# Editing a minibinder against UPF0301 protein DRQ39_01985

A tryptophan on one of the target's helices was the landmark of this site on the bacterial UPF0301 protein DRQ39_01985. The site also included nonpolar helix and strand residues, and loops bearing methionine, proline, tyrosine and histidine. The binder was a helical miniprotein of 63 residues. All structures and binding effects here were a prediction model's presumably reasonable guesses, and none was measured.

Target sequence: MAISLKNHFLIAMPSLNDTFFYHSVIYLCEHDDEGAMGLIINRPTQIMLDELLAHININCDSAPPKTTPILFGGPVQKSQGLVLHDSAGNWNSSKQISDHIFLTTSTDILKTIGTDEGPKHTLVALGYAGWGAGQLEQEIADNSWLTVAANDDILFHTPSKQRWQAAATLLGIDINLISDMVGHA

Starting binder: SSSSRSSRELEEFAEEFLEMALEEAARKGIDPDELVRRFAEKLREQGHPGLAEAMLRRYFENR

The predicted pose of the binder on its target:
């Protein structure tokens, strides 16, 4: 079985030839024998979530963050909305990525954001990054990416401009080993 | 030239990784020497020995 990097962060390295991804952090949503798909999580757009919700006539009174930017998720299908979130709800096109993280690509979820029926935490992106079969594996073999297991706090509780630093910090930390060095007598 | 740009980018990443390691060490009360070396080891494991060396050099030359 191939080792999947689903639910990992990819950190673009200087050796990556495609400067489009310079200093990017990608959350990998899918990775299998047919390819991979992920979202850039550290590139805010000028579009705010409350502006998007108001444009499609969704009531924002309940919960959306006051000024949460929508992210540029990648160059593929730049008008495609993608929502990372924390709810096992019944939306038309949802996939579970991890125990606590879901990806929804149908627009019906947007009407639930900020309501009791919707997810408590969301990350909304436009467009995504895609890799064909074997492509991500070759780029990793070429040392184009650092990889680190993803963490919910970076997705949902870290401002987008701090996510590169947060993901890179995870690279150098074994949480169990760090606890042993700091806390145990 | 591409060599000059690549070297500048390497040094910028090295500085960023070093700053993150030092901030994390201070926040967690960890020996900064140990955490900086761990970051460098992980960078080498993932195929970035030049970045790891640049980070270590910046740390130890400034002590």

Each mutant was made from, and compared with, the current lead, meaning the best design up to that point. All edits were in the binder.

## Q46E

Binder Q46, in helix 2, lay against target L146 and hydrogen-bonded to the backbone of target T147. For the Q46E mutant, the interface was predicted to bind worse, and glutamine stayed. No reliable bound arrangement emerged. Glutamate may have failed because it cannot donate a hydrogen bond and would bring charge beside a leucine.

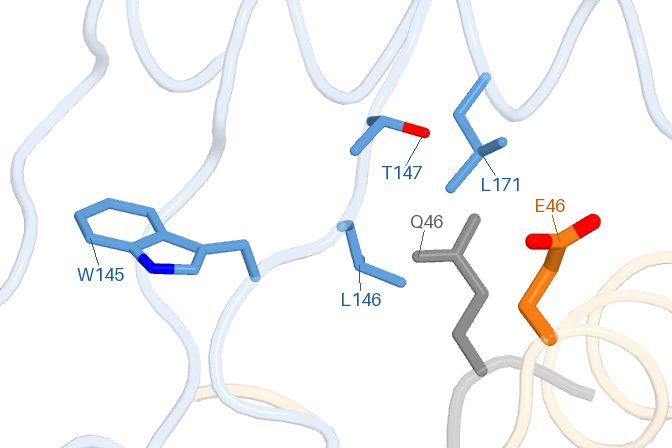
Q46E near target W145, L146, T147 and L171, with the old side chain gray, the new one orange and target residues blue. The close-ups each come from a single predicted structure, whose polar contacts are dashed; a bond that most other predictions lack is treated as absent in the text.

## L51I

Binder L51, in helix 3, only grazed target M13. With L51I, predicted binding went up, and the mutant became the current lead. Isoleucine settled against target P14, while binder E34 lost contact with target M181. Branching nearer the backbone probably suited the proline ring.

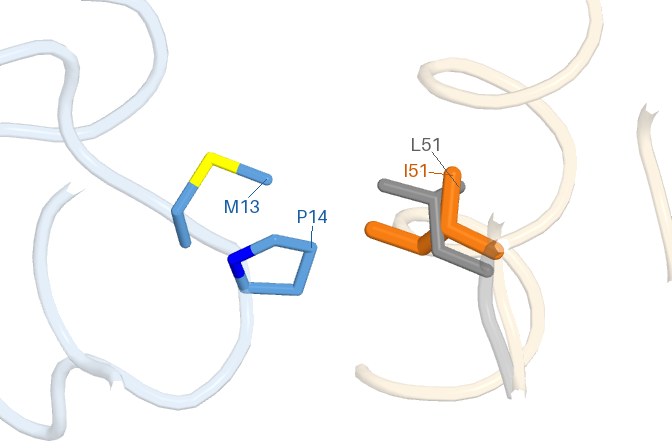
L51I beside target M13 and P14.

## K42R

Binder K42, in helix 2, rested on target L171. K42R was expected to raise affinity and was carried forward. Arginine rested on the same leucine, so the contacts at this stage did not explain the gain.

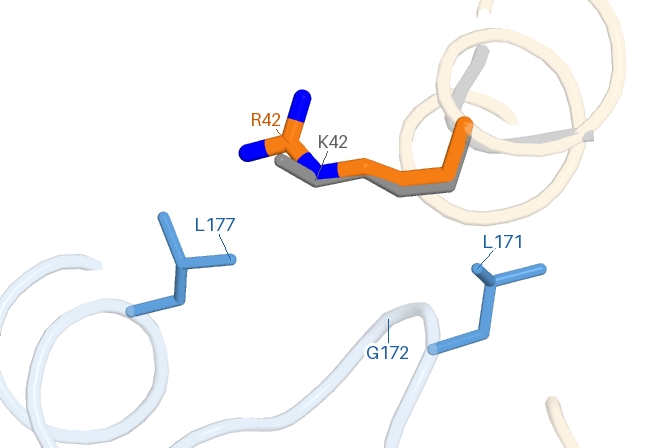
K42R with target L171, G172 and L177.

## K28L, R38M and H48Y

Binder K28 had no lasting target contact, while R38 lay against target G172, L177 and M181. The binder's loop residue H48 touched target M13 and N143 and hydrogen-bonded to the latter's backbone. Placed in the current lead, K28L, R38M and H48Y shifted predicted binding very unfavorably and were dropped. The complex could not be modelled with confidence, and no single edit could be blamed.

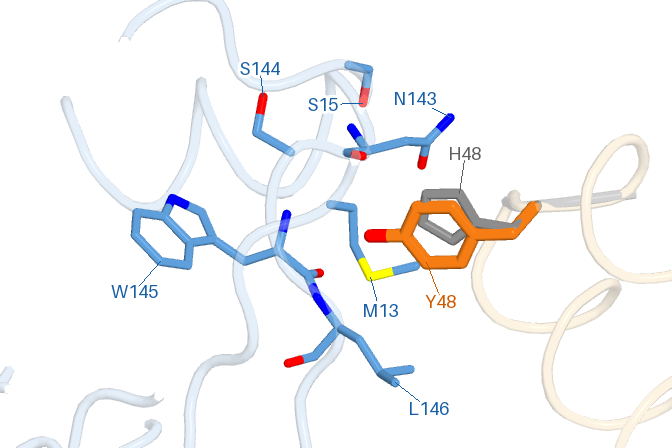
H48Y among target M13, N143, W145 and L146.

## E16D

Binder E16, in helix 1, hydrogen-bonded to target H23 and leaned on target W164. For the E16D mutant, the modelled interface bound worse, so glutamate remained. Aspartate only brushed those residues. It has the same charge but is a methylene shorter, which suggested that reach mattered.

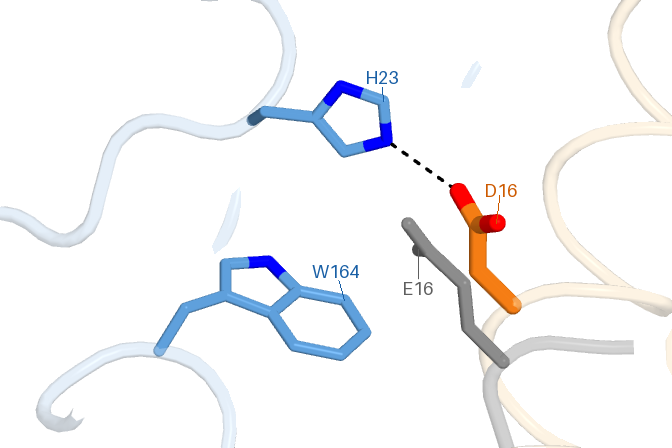
E16D beside target H23 and W164.

## L43W

Binder L43, in helix 2, sat against target L146 and L171. When L43W was made, predicted binding went down sharply, and the edit was discarded. The mutant had no dependable placement on the target. An indole was plausibly too bulky for the space by these leucines.

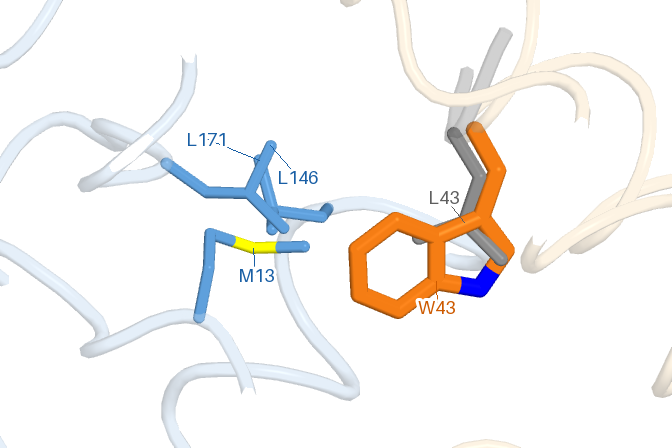
L43W with target M13, L146 and L171.

## S6L, M20V and H48F

In binder helix 1, S6 made no consistent contact and M20 lay on target W164, Q165 and A168. Binder H48 still touched target M13 and N143, with its hydrogen bond to the N143 backbone. Together, S6L, M20V and H48F were expected to raise affinity greatly, and all three entered the current lead.

Binder L6 grazed target P14, and V20 met target Q165, A168 and T169. Binder F48 gave up the hydrogen bond but covered target M13, N143, W145 and L146. Elsewhere, binder F17 gained target M13 and L171, and binder F39 also reached L171. Broader nonpolar packing probably outweighed the lost bond, although no edit's share was isolated.

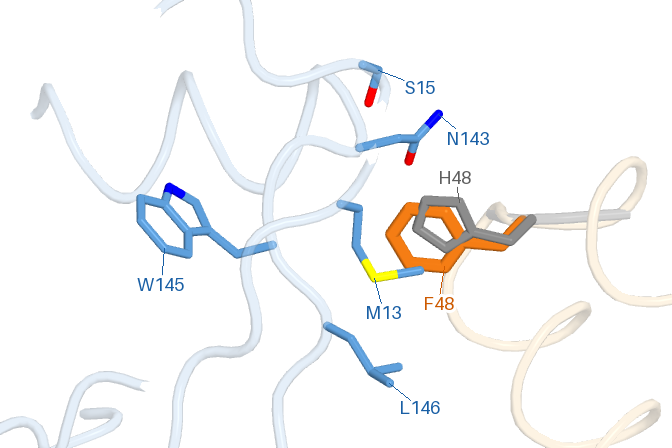
H48F among target M13, N143, W145 and L146.

## E16D, K28R and L35M

Binder E16 lay against target H23 and W164 and hydrogen-bonded to the histidine. Binder K28 had no regular partner, and L35 skimmed target G172. In the current lead, E16D, K28R and L35M shifted computed binding unfavorably, and none was kept.

Binder D16 held target W164 but lost H23, while R28 and M35 only skimmed target I173 and G172, respectively. Binder F13 lost target Y22 and W164. A new salt bridge from binder R5 to target D18 and a hydrogen bond from binder E9 to target N17 apparently did not compensate. The result agreed with that of E16D alone.

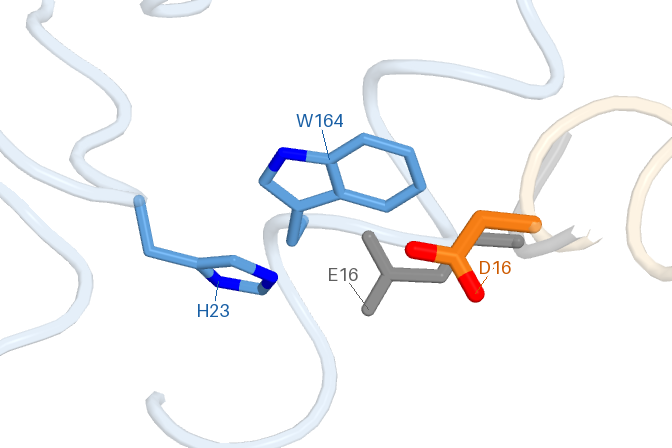
E16D with target H23 and W164.

## F13L, F39T, G47L and F48L

Binder F13 contacted target M13, P14, Y22 and W164, and binder F39 contacted target T169, L171 and G172. In the binder's loop, the G47 backbone hydrogen-bonded to target N143, and F48 covered the patch around target W145. For the mutant carrying F13L, F39T, G47L and F48L, the interface was predicted to bind far worse, and the current lead stood. No trustworthy complex was obtained. Removing the rings may have hollowed out the interface, or replacing glycine may have strained the loop.

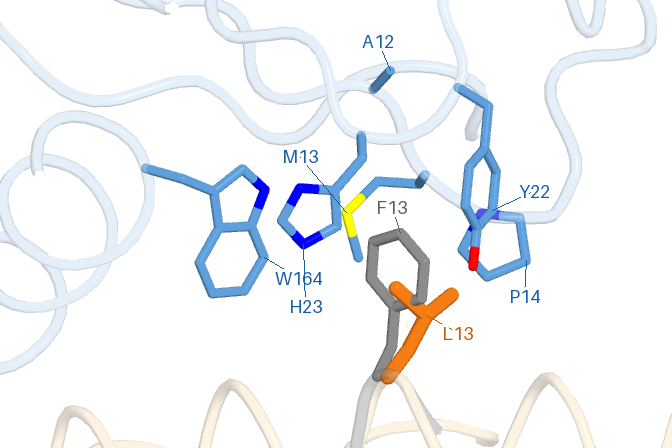
F13L, laid onto the earlier design's pose, with target M13, P14, Y22 and W164.

## L43F

Binder L43 still lay against target L146 and L171. With L43F, modelled binding fell steeply, and leucine was retained. Phenylalanine reached the same leucines, but binder F17 lost target M13 and binder I51 lost target P14. Taken with L43W, this suggested a tight space in which a large ring disturbed neighboring packing.

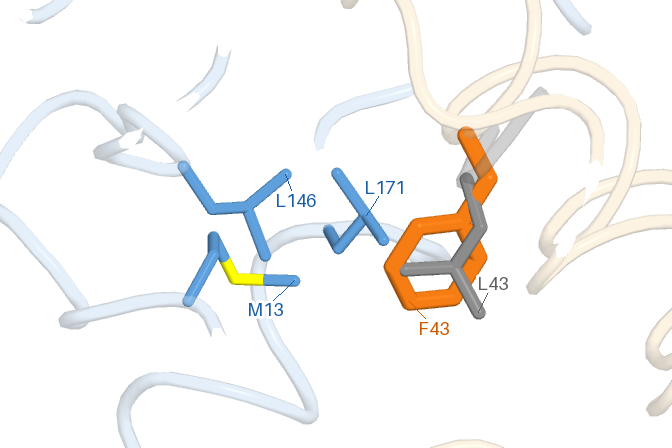
L43F near target M13, L146 and L171.

## L10F, E12Y and E16Q

Along binder helix 1, L10 brushed target P14, E12 hydrogen-bonded to target Y22, and E16 bonded to target H23 while leaning on W164. L10F, E12Y and E16Q were expected to lower affinity greatly and were not adopted.

Binder F10 pressed on target P14, but Y12 only grazed target H23 and Q16 kept only target W164. Binder F13 lost target Y22, although binder E9 gained a hydrogen bond to target N17. Losing the hydrogen bonds of both edited glutamates was a likely cause, but the edits were not separated.

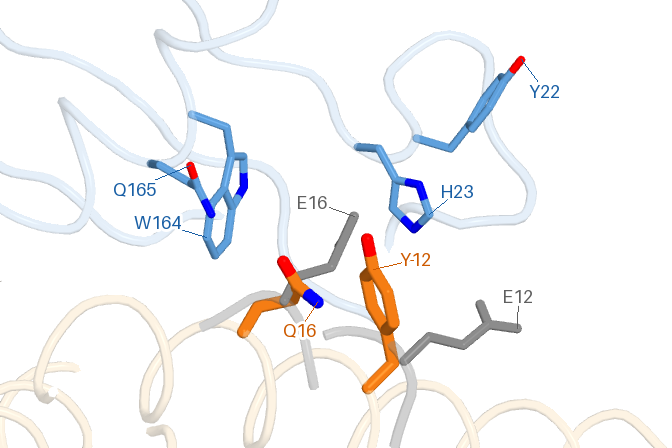
E16Q and E12Y with target Y22, H23, W164 and Q165.

## R27K

Binder R27, in helix 1, had no persistent contact with the target. Placed in the current lead, R27K left predicted binding about where it was, and the lead was unchanged. Lysine found no partner either, as seemed reasonable for a swap of like charges outside the interface.

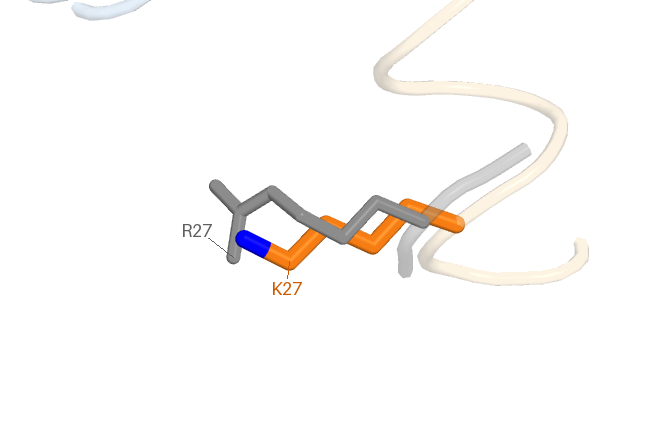
R27K, with no target residue close enough to draw.

## L10I, F13Y, R27K and K28R

Binder L10 lightly touched target P14, and F13 sat among target M13, P14, Y22 and W164. Binder R27 and K28 lacked stable contacts. For the mutant with L10I, F13Y, R27K and K28R, the interface was predicted to bind better, and all four edits were carried forward.

Binder Y13 kept the old ring's partners and added target A12 and H23, hydrogen-bonding to the backbone of each. Binder I10 packed against target P14, R28 reached target I173, and K27 stayed free. Binder R5 now bonded to the backbones of target S15 and L16 and touched T19. Binder F17 lost target M13, and Q46 lost a hydrogen bond to target T147 while keeping the one to its backbone. The tyrosine hydroxyl was an appealing explanation, since it satisfied backbone groups without sacrificing the ring, but the gain belonged to the set.

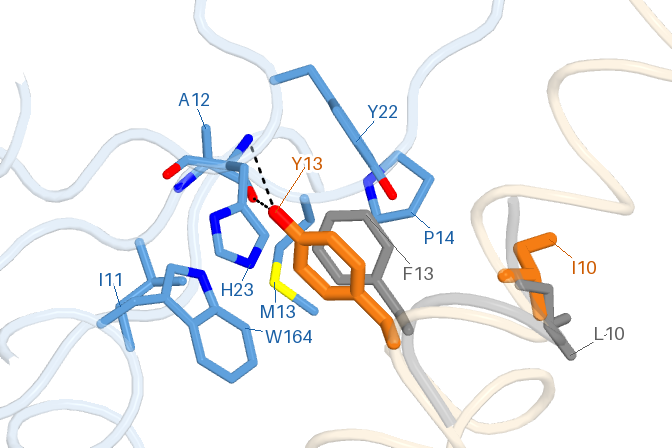
F13Y and L10I with target A12, M13, P14, Y22, H23 and W164.

## I30N

Binder I30, in the loop after helix 1, rested on target M181. When I30N was made, computed binding went down, so isoleucine stayed. Asparagine held no lasting contact, binder L35 lost target I173, and binder R38 lost target L177. A polar amide probably made a poor partner for methionine and loosened this edge.

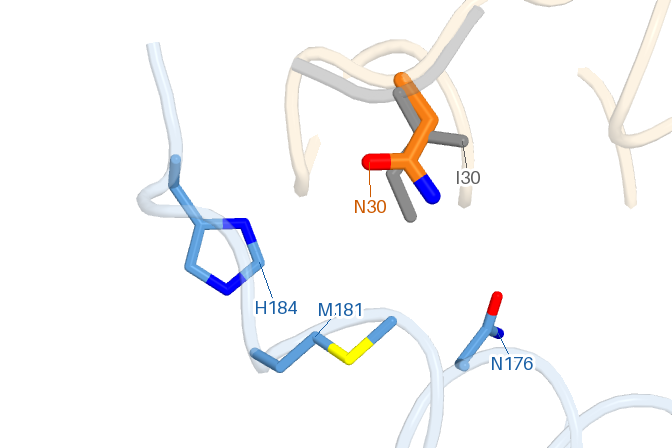
I30N near target N176, M181 and H184.

## I51Q

Binder I51 lay against target P14. I51Q was expected to lower affinity greatly and was rejected. Glutamine barely reached the proline. Binder R5 lost its bonds to the backbones of target S15 and L16, and binder L6 lost S15, although binder F17 regained target M13. With L51I, this suggested that both nonpolar character and shape mattered beside the proline.

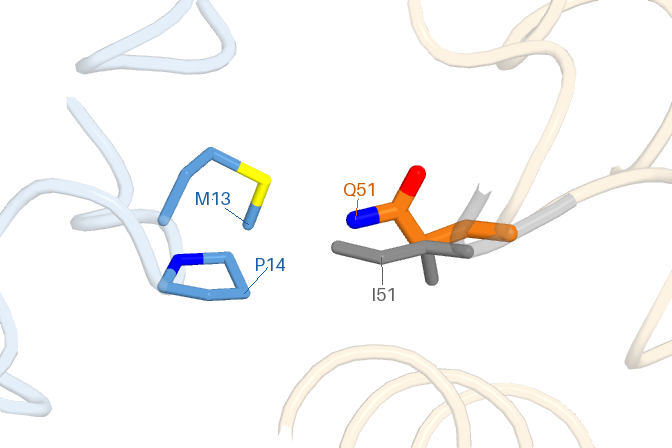
I51Q beside target M13 and P14.

## Y13M, Q46R and F48M

Binder Y13 sat by target P14 and W164, bonded to the backbones of A12 and H23. Binder Q46 touched target L146 and bonded to the T147 backbone, while binder F48 covered target M13, N143, W145 and L146. In the current lead, Y13M, Q46R and F48M shifted modelled binding very unfavorably and were set aside. No convincing bound structure resulted. Flexible methionines may have replaced the flat rings poorly, and the added charge may also have contributed.

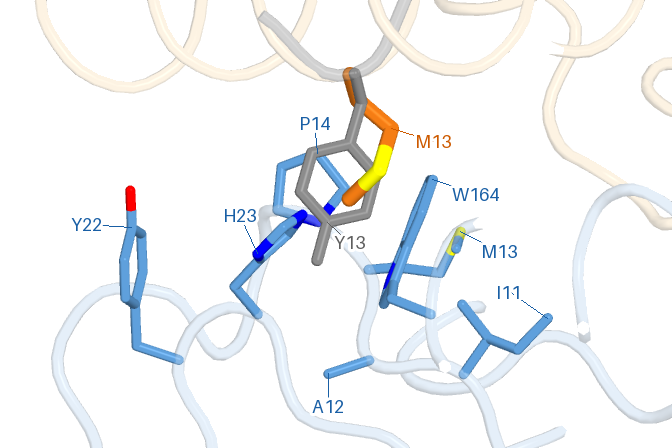
Binder Y13M among target A12, M13, P14, Y22, H23 and W164.

## R42F

By this stage, binder R42 both rested on target L171 and hydrogen-bonded to its backbone. With R42F, predicted binding dropped sharply, and arginine was kept. The mutant could not be placed reliably. The position seemed to suit a long, flexible hydrogen-bond donor, a description that fits arginine and lysine but not phenylalanine.

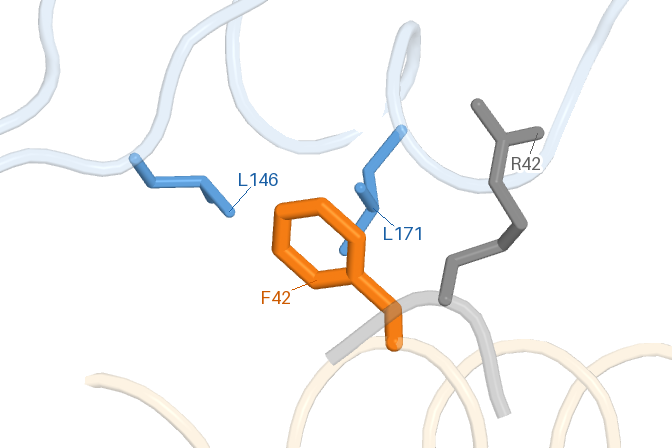
R42F, laid onto the earlier design's pose, with target L146 and L171.

## Y13L

Binder Y13 contacted target A12, M13, P14, Y22, H23 and W164, with hydrogen bonds to the A12 and H23 backbones. Y13L was expected to lower affinity, and tyrosine stayed. Leucine kept only target P14 and W164. Binder R5 also lost its bonds to target S15 and L16, and binder L6 lost S15. A smaller side chain without a hydroxyl probably could neither fill this space nor hold the target's backbone.

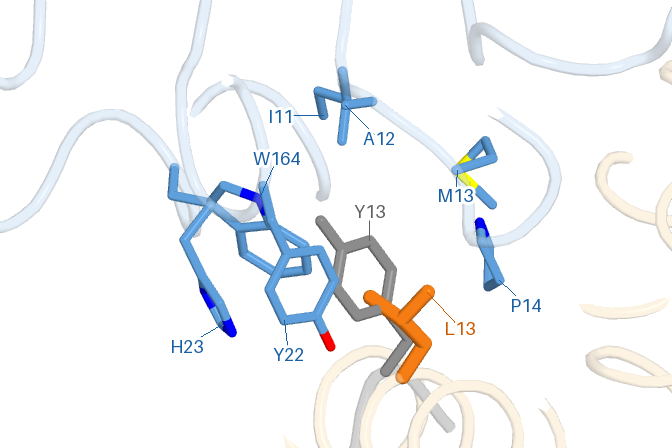
Y13L with target A12, M13, P14, Y22, H23 and W164.

## The final design and what the target favored

The best design carried S6L, L10I, F13Y, M20V, R27K, K28R, K42R, H48F and L51I. It was predicted to bind far better than the starting binder, and its interface was modelled with confidence.

Final binder: SSSSRLSREIEEYAEEFLEVALEEAAKRGIDPDELVRRFAERLREQGFPGIAEAMLRRYFENR

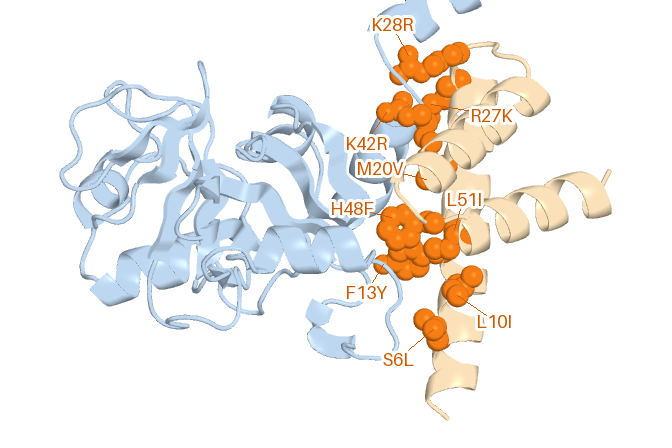
The whole final complex, with the target pale blue, the binder pale orange and side chains that differ from the start as orange spheres.

The predictions favored an aromatic core. Tyrosine at binder position 13 packed by target P14 and W164 while bonding to nearby backbone. Phenylalanine at binder position 48 covered target M13, W145 and L146, although its support came only from combined edits. Binder F17 and F39, neither edited alone, covered the target helix around L171. Around these rings, the predictions favored compact nonpolar side chains on the binder: isoleucine at 51 against target P14, leucine at 43 against target L171, and isoleucine at 30 against target M181. Binder L6, I10 and V20 fitted that pattern but arrived with other edits.

At the binder's polar positions, the predictions favored reach and hydrogen bonding: glutamate at 16 for target H23, arginine at 42 for the backbone of target L171, and glutamine at 46 for the backbone of target T147. They disfavored aromatic rings at binder positions 42 and 43, polar amides at 30 and 51, a shorter acid at 16, a negative charge at 46, and loss of the ring at 13.